The site on this target, an ATP-binding protein from Eubacteriales, posed a problem of mixed chemistry. Its helices and loops set aromatic and aliphatic side chains beside charged ones, so a binder had to cover greasy surface without stranding polar groups away from water.

Target sequence: MTLNKFSVTADLDYSPESIDSFINICEGLISCITNDSSAKYFLKTAVDELSVNSIQHGYLKKSGKIRVCIERREDKIYLEIADHGIGIDPSAVNINREAQTEEDLQPNGWAMAILNRISNGVSIRSNHPRGAIVSLSINLPFNH

Starting binder, a 69-residue minibinder: MSEEEIRKLFAELKKILKKFVKDKEYNDKDMKRALEIVKILEENGAKDIFSGDKDYPLVIFAIRQIVNQ

In silico complex, binder last:
Amino acid sequence: MTLNKFSVTADLDYSPESIDSFINICEGLISCITNDSSAKYFLKTAVDELSVNSIQHGYLKKSGKIRVCIERREDKIYLEIADHGIGIDPSAVNINREAQTEEDLQPNGWAMAILNRISNGVSIRSNHPRGAIVSLSINLPFNH
Amino acid sequence: MSEEEIRKLFAELKKILKKFVKDKEYNDKDMKRALEIVKILEENGAKDIFSGDKDYPLVIFAIRQIVNQ
Repeated sequence: MTLNKFSVTADLDYSPESIDSFINICEGLISCITNDSSAKYFLKTAVDELSVNSIQHGYLKKSGKIRVCIERREDKIYLEIADHGIGIDPSAVNINREAQTEEDLQPNGWAMAILNRISNGVSIRSNHPRGAIVSLSINLPFNH
Repeated sequence: MSEEEIRKLFAELKKILKKFVKDKEYNDKDMKRALEIVKILEENGAKDIFSGDKDYPLVIFAIRQIVNQ
């Protein structure tokens, strides 16, 4: 049994304690909106990677607030992560393209490129008054 | 199969994934080879060799998603 209309927005102060609990909560929420094991793995991976990316790039490896939105509308699931850090990194401007540069495809940092390739695409835009908003979506069934 | 051989196969798989991610083109040779490598790695305990490596499960997952599109 899954919900075909669902929306949750959560505000989180980043910390080791809160991020682990948040990831567990997100797994539960994702299970409410899809039974597709591949979609669940992908979305959990995306939440983790986008949250870490926000802290590393937006807050320069410090702490800060992030907002996470998980939403299902019909046969699409949307994920959005927003921060109030330093905003869009000039080197990350290329993420708004359909393809990543070869530097973005380094073996140890492939997660964002993979998320972009196998989702409907990763989008980055400015947050107000500052920061970045990173979003993506997937279709259900995820692999059809 | 030796650990060295397994690591070489995973490196080859990552090169194929790079083509899929960068080029967005599917050629049958690379798709067949990627699935062959995944099968060999799973049959030969690569999961244990790459335990703790976050790239390994993600690369396997990405290959399966891309090839099954």

Every structure was computed, and every effect described here rests on how a model rated the interface, with nothing measured.

At the start, the binder's first helix lay against target L105, W110, A113, I114 and R117. Its fourth helix shared I114 and extended over target A111, I118, S38, Y41, F42 and F142.

## Position 68

With N68L in place, the binder appeared in the model to match the starting design. Neither side chain at this fourth-helix position held a steady contact, so leucine presumably had nothing to bury. Binder F61 and I66 lost touch with target I118 at no evident cost, and N68 stayed.

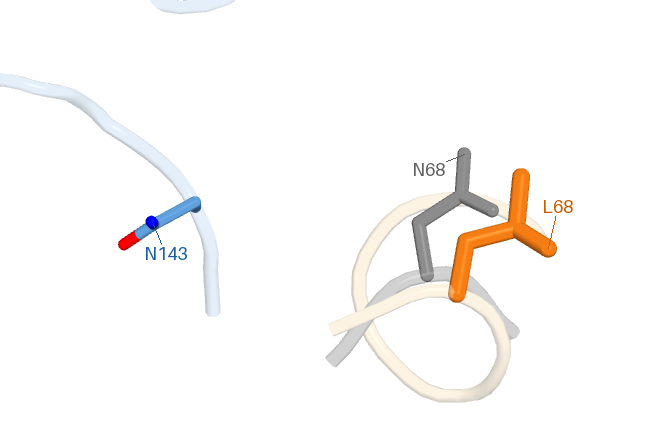
N68L near target N143, with the old side chain gray, the new one orange and the target's residues blue. The close-ups each come from a single predicted structure, whose polar contacts are dashed; the text goes by what most predictions agree on, which may be fewer bonds.

## Position 55

D55E was predicted to leave the binder sticking just as before. The fourth-helix aspartate had grazed target P107, whereas the longer glutamate hydrogen-bonded to target W110. Such a bond may merely replace one with water, and the mutation was not kept.

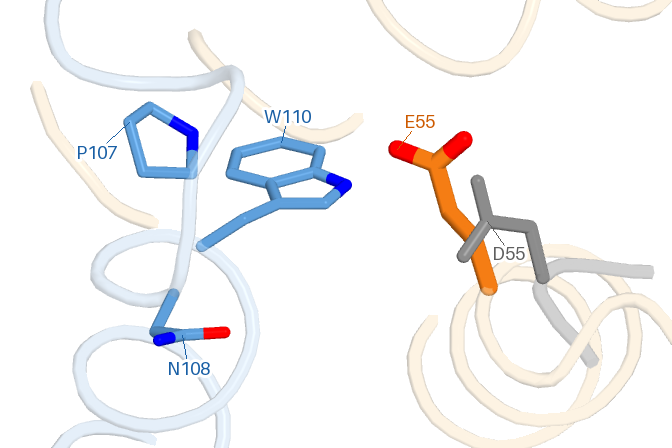
D55E with target P107, N108 and W110.

## Position 61

Applied to this binder, F61W was predicted to be detrimental. Tryptophan met the same target residues as phenylalanine had from the fourth helix: S38, Y41, F42, I118 and F142. The contacts did not explain the decline, though the larger ring may have fitted less comfortably.

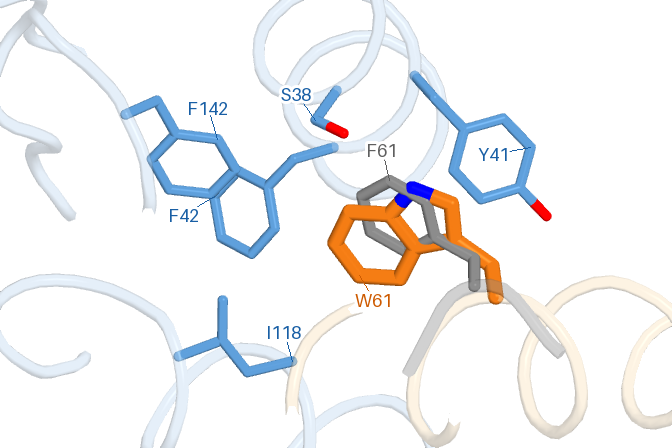
F61W among target S38, Y41, F42, I118 and F142.

## Positions 18, 61, 62 and 66

For K18Y/F61A/A62E/I66M, computed affinity fell far below that of the starting design, and no reliable pose emerged. Removing the binder's F61 ring and putting a charge where its A62 met hydrophobic target I114 were plausible causes, but neither was isolated.

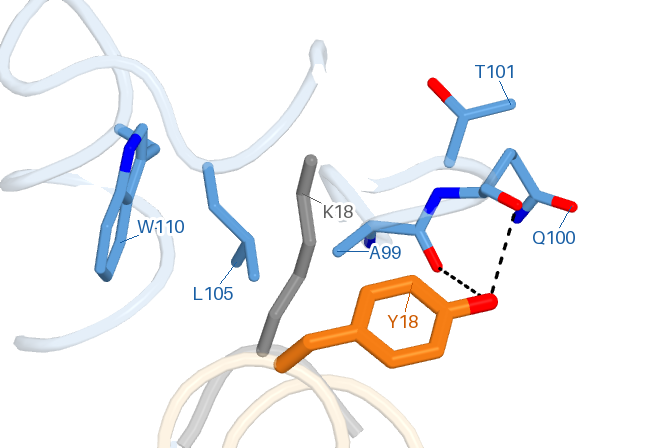
K18Y with target A99, Q100, T101, L105 and W110.

## Position 61

Following F61M, the target was expected to be bound less well. Methionine kept target Y41 and F42 but lost S38, I118 and F142, suggesting that a flexible chain could not span the patch as a flat ring did.

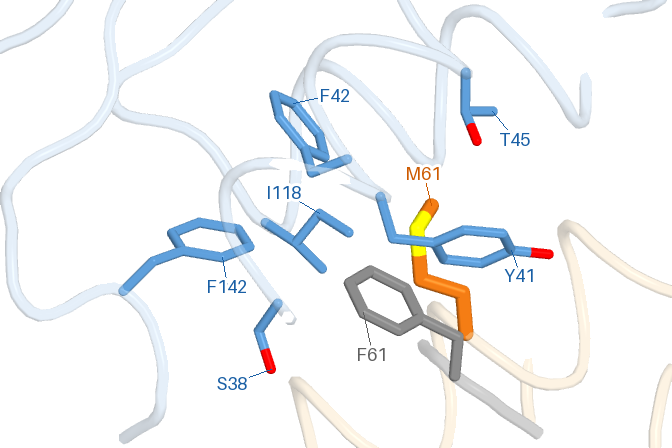
F61M with target S38, Y41, F42, T45, I118 and F142.

## Positions 20, 24, 57 and 65

With F20K/K24L/P57F/Q65G, the modelled binder greatly underperformed the starting design and could not be placed with confidence. Binder Q65 had hydrogen-bonded to target S38 and rested on I118 and F142. Glycine offers no side chain and tends to loosen helices, although any of the mutations could have contributed.

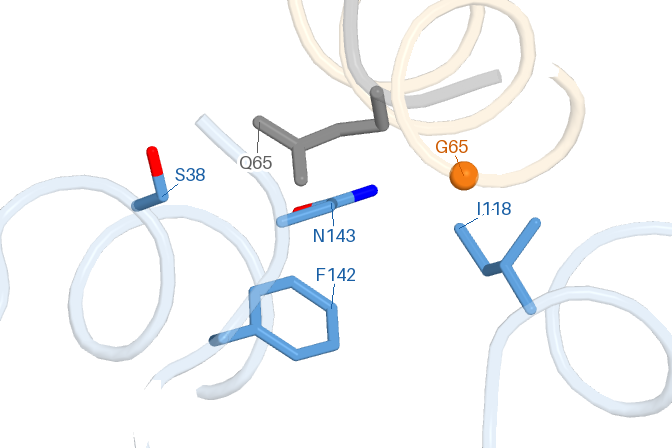
Q65G with target S38, I118, F142 and N143.

## Positions 17, 24, 57 and 65

Put simply, L17V/K24I/P57H/Q65N made predicted binding far weaker, and the pose was uncertain. Shortening binder L17 and Q65 may have withdrawn them from target W110/I114 and S38/I118/F142, respectively, but their effects could not be separated from the rest.

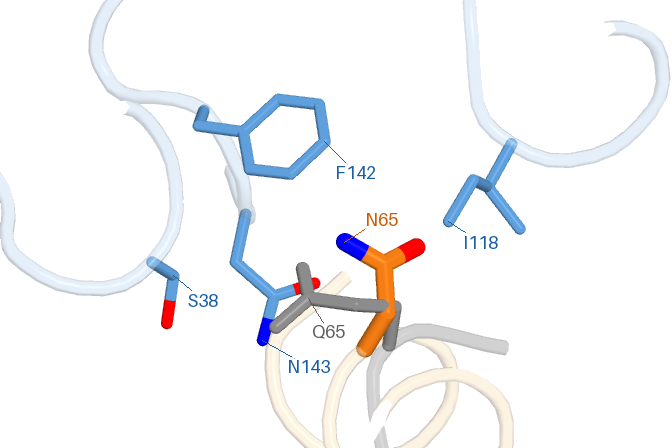
Q65N, laid onto the earlier design's pose, with target S38, I118, F142 and N143.

## Position 17

L17F was predicted to harm binding. Like leucine, phenylalanine reached target W110 and I114 from the first helix, and binder L58 and N68 even gained contacts. Nothing in those contacts accounted for the loss, so L17 stayed without a clear reason for its advantage.

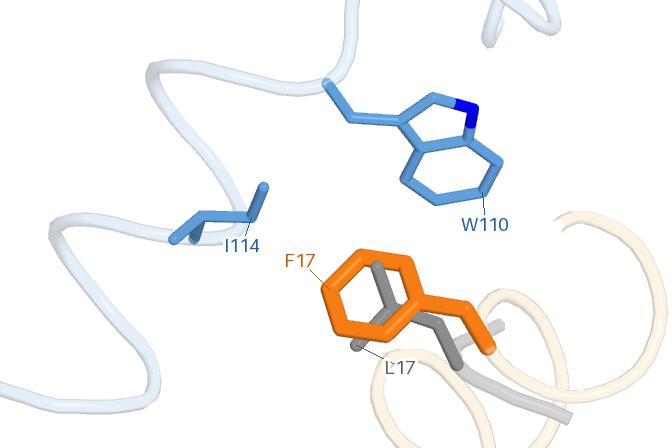
L17F against target W110 and I114.

## Position 18

For K18F, computed affinity rose above that of the starting design, making this variant the best design so far. The first-helix lysine had rested only on target L105. Phenylalanine kept that contact, spread along the target's A99, Q100, T101 and E102, and reached W110, which binder D55 now also met. The broad ring probably covered surface that the slender lysine had left exposed.

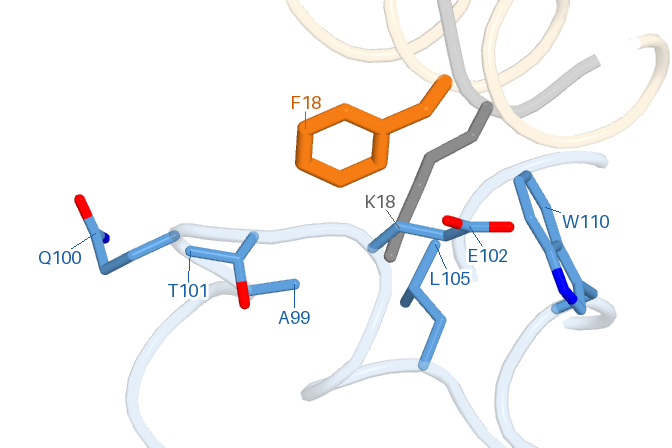
K18F with target A99, Q100, T101, E102, L105 and W110.

## Positions 14, 59, 61 and 66

Following K14R/V59P/F61L/I66L, the target was expected to be bound far worse than by the best design so far. Binder R14 still lay on target W110, but L61 retained only target Y41, and L66 traded target I118 for H144. Proline at binder position 59 may also have strained the fourth helix. The damage could not be assigned to one mutation.

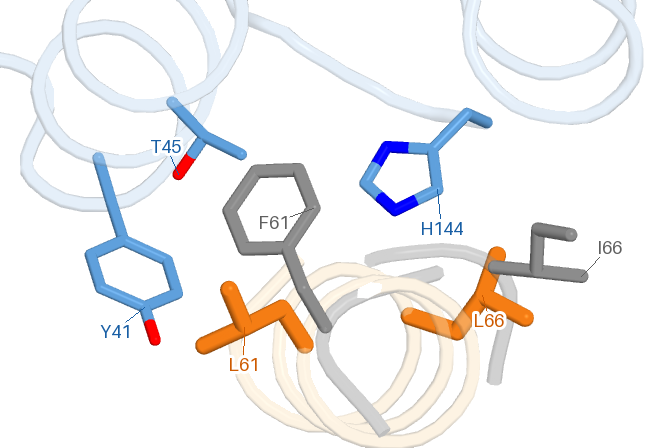
F61L/I66L, with the old binder laid onto the new pose, near target Y41, T45 and H144.

## Position 58

With L58T in place, the binder fell far short of the best design so far in the prediction. From the fourth helix, leucine had bridged target T45, A111 and I114, whereas threonine touched W110 and A111. Binder F61 also lost target S38 and I118. A short, polar side chain seemed a poor filler for this space between target helices.

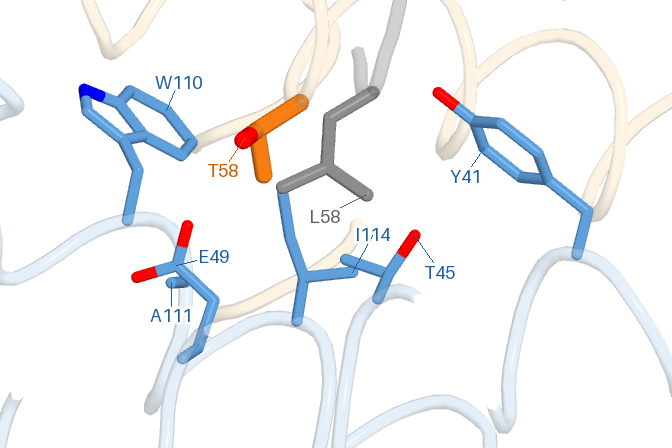
L58T with target Y41, T45, E49, W110, A111 and I114.

## Positions 15, 18, 22 and 58

K15I/F18Y/K22Q/L58V was predicted to make the binder stick far less tightly, and it yielded no trustworthy pose. Shortening binder L58 was a reasonable suspect after L58T. The accompanying first-helix changes meant that tyrosine at position 18 could not be judged by itself.

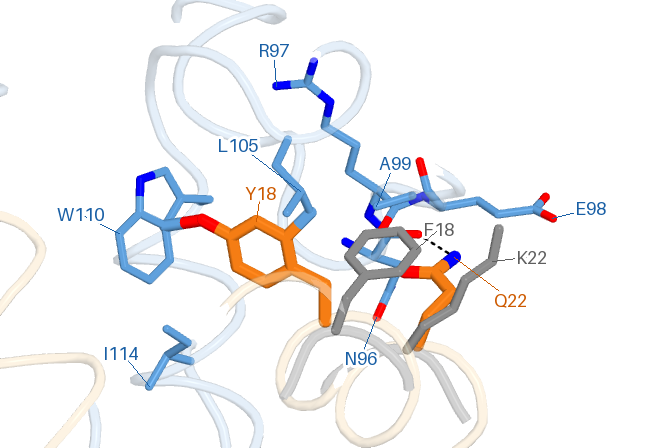
F18Y/K22Q with target N96, R97, E98, A99, L105, W110 and I114.

## Position 14

Applied to the best design so far, K14I was predicted to be detrimental. The first-helix lysine had lain against target W110, while isoleucine touched L105 instead. Binder L17 also lost W110, and binder F18 lost target T101 and E102. Lysine's long chain probably suited the tryptophan better, and a new salt bridge from binder K54 to target D48 did not compensate.

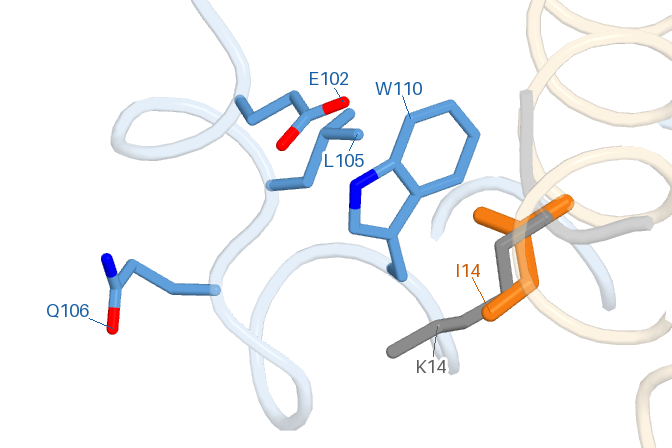
K14I with target E102, L105, Q106 and W110.

## Position 61

For F61V, modelled affinity dropped far below that of the best design so far. Valine reached only target Y41, while binder A62 lost target I114 and binder F20 lost its backbone hydrogen bond to target R117. The small side chain apparently left much of the aromatic patch uncovered.

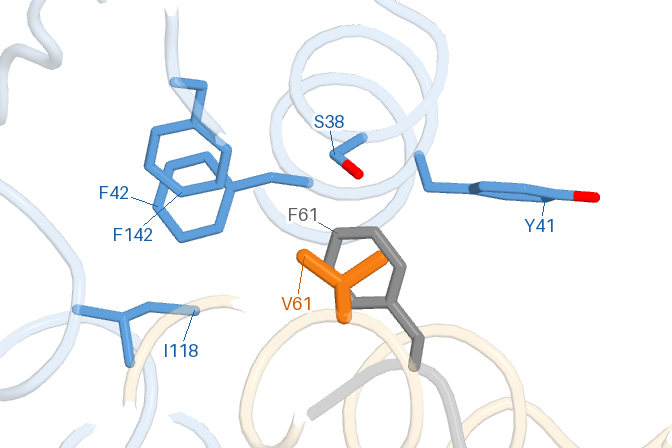
F61V with target S38, Y41, F42, I118 and F142.

## Positions 14, 15, 24 and 57

Following K14Y/K15Y/K24F/P57V, much poorer binding was expected, with no dependable pose to inspect. The binder's lysines had touched target W110, grazed E102 and rested on R117, respectively. Replacing them with rings added bulk and removed positive charge, but the cause remained unresolved.

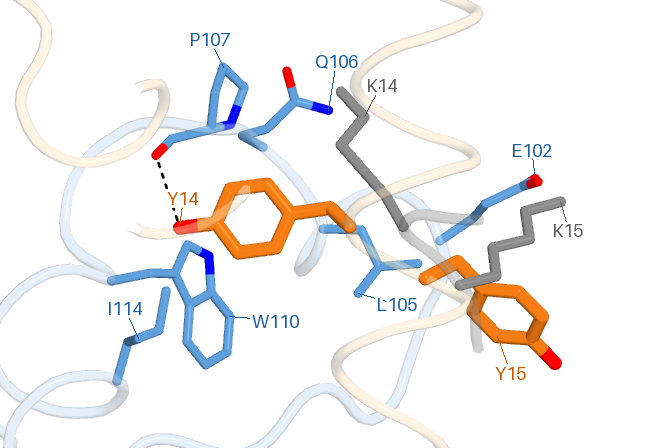
K14Y/K15Y with target E102, L105, Q106, P107, W110 and I114.

## Position 59

With V59I in place, the modelled binder outbound the best design so far, and the mutation joined K18F. The fourth-helix valine had only brushed target I114, whereas isoleucine settled against W110. One extra carbon apparently brought hydrophobic surface within reach of the ring, even as binder I66 lost target I118.

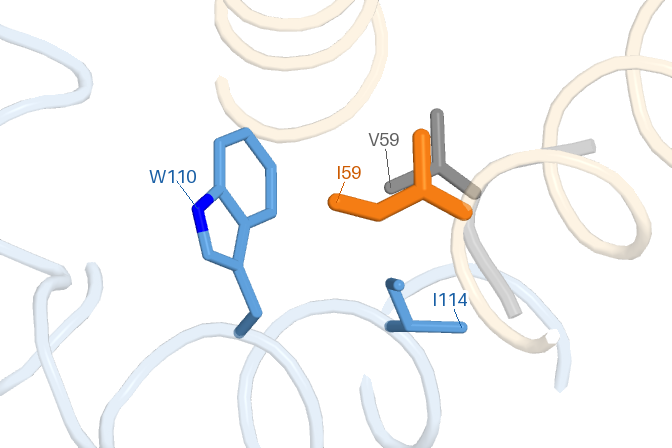
V59I with target W110 and I114.

## Position 46

A46G left predicted binding about where it was. Neither residue at this third-helix position made steady contact with the target, which probably explained the indifference. Contacts gained by binder I66 and Q69 brought no clear benefit, and alanine stayed.

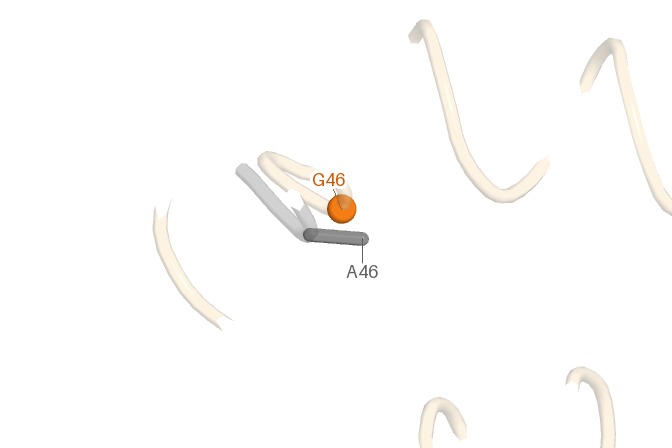
A46G, with no target residue close enough to be drawn.

## Positions 21, 49, 65 and 69

Applied together, V21I/I49V/Q65H/Q69E were predicted to be beneficial, and all were kept. In the binder's first helix, I21 added target W110 to valine's contacts with A113 and R117. The terminal E69 formed a salt bridge with target R117, where glutamine had held no steady contact. Binder H65 rested on target I118 and F142 as glutamine had, and position 49 stayed off the interface. Both added packing and charge pairing could have helped, but neither was tested alone.

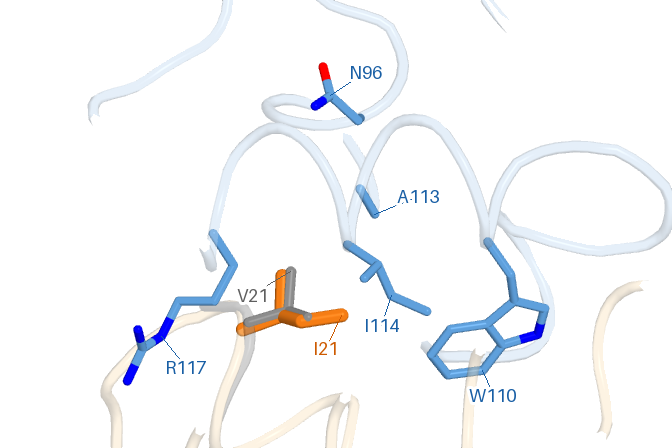
V21I with target N96, W110, A113, I114 and R117.

## What the target wanted

The best design overall carried K18F/V21I/I49V/V59I/Q65H/Q69E. It had a confidently modelled interface and was predicted to bind far better than the start.

Final binder: MSEEEIRKLFAELKKILFKFIKDKEYNDKDMKRALEIVKILEENGAKDVFSGDKDYPLIIFAIRHIVNE

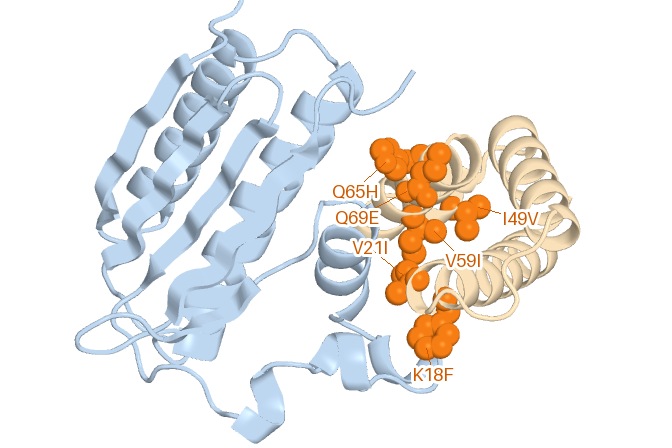
The whole final complex, with the target pale blue, the binder pale orange and side chains that differ from the start as orange spheres.

The predictions favored surrounding target W110 and I114 with well-fitted hydrocarbon: leucine at binder position 17, isoleucine at 59 and the long chain of lysine at 14. They favored phenylalanine at binder position 18, along the target's A99 to L105 stretch, and leucine at 58, between target T45, A111 and I114. At binder position 61, facing target Y41, F42 and F142, phenylalanine beat both larger and smaller replacements. Binder I21, H65 and E69, the last paired with target R117, were supported only as part of a group.

The predictions argued against shrinking binder positions 58 or 61, against the bulkier F61W and L17F, and against isoleucine at 14. Single mutations away from the interface made little difference, and an added hydrogen bond or salt bridge did not guarantee better computed binding.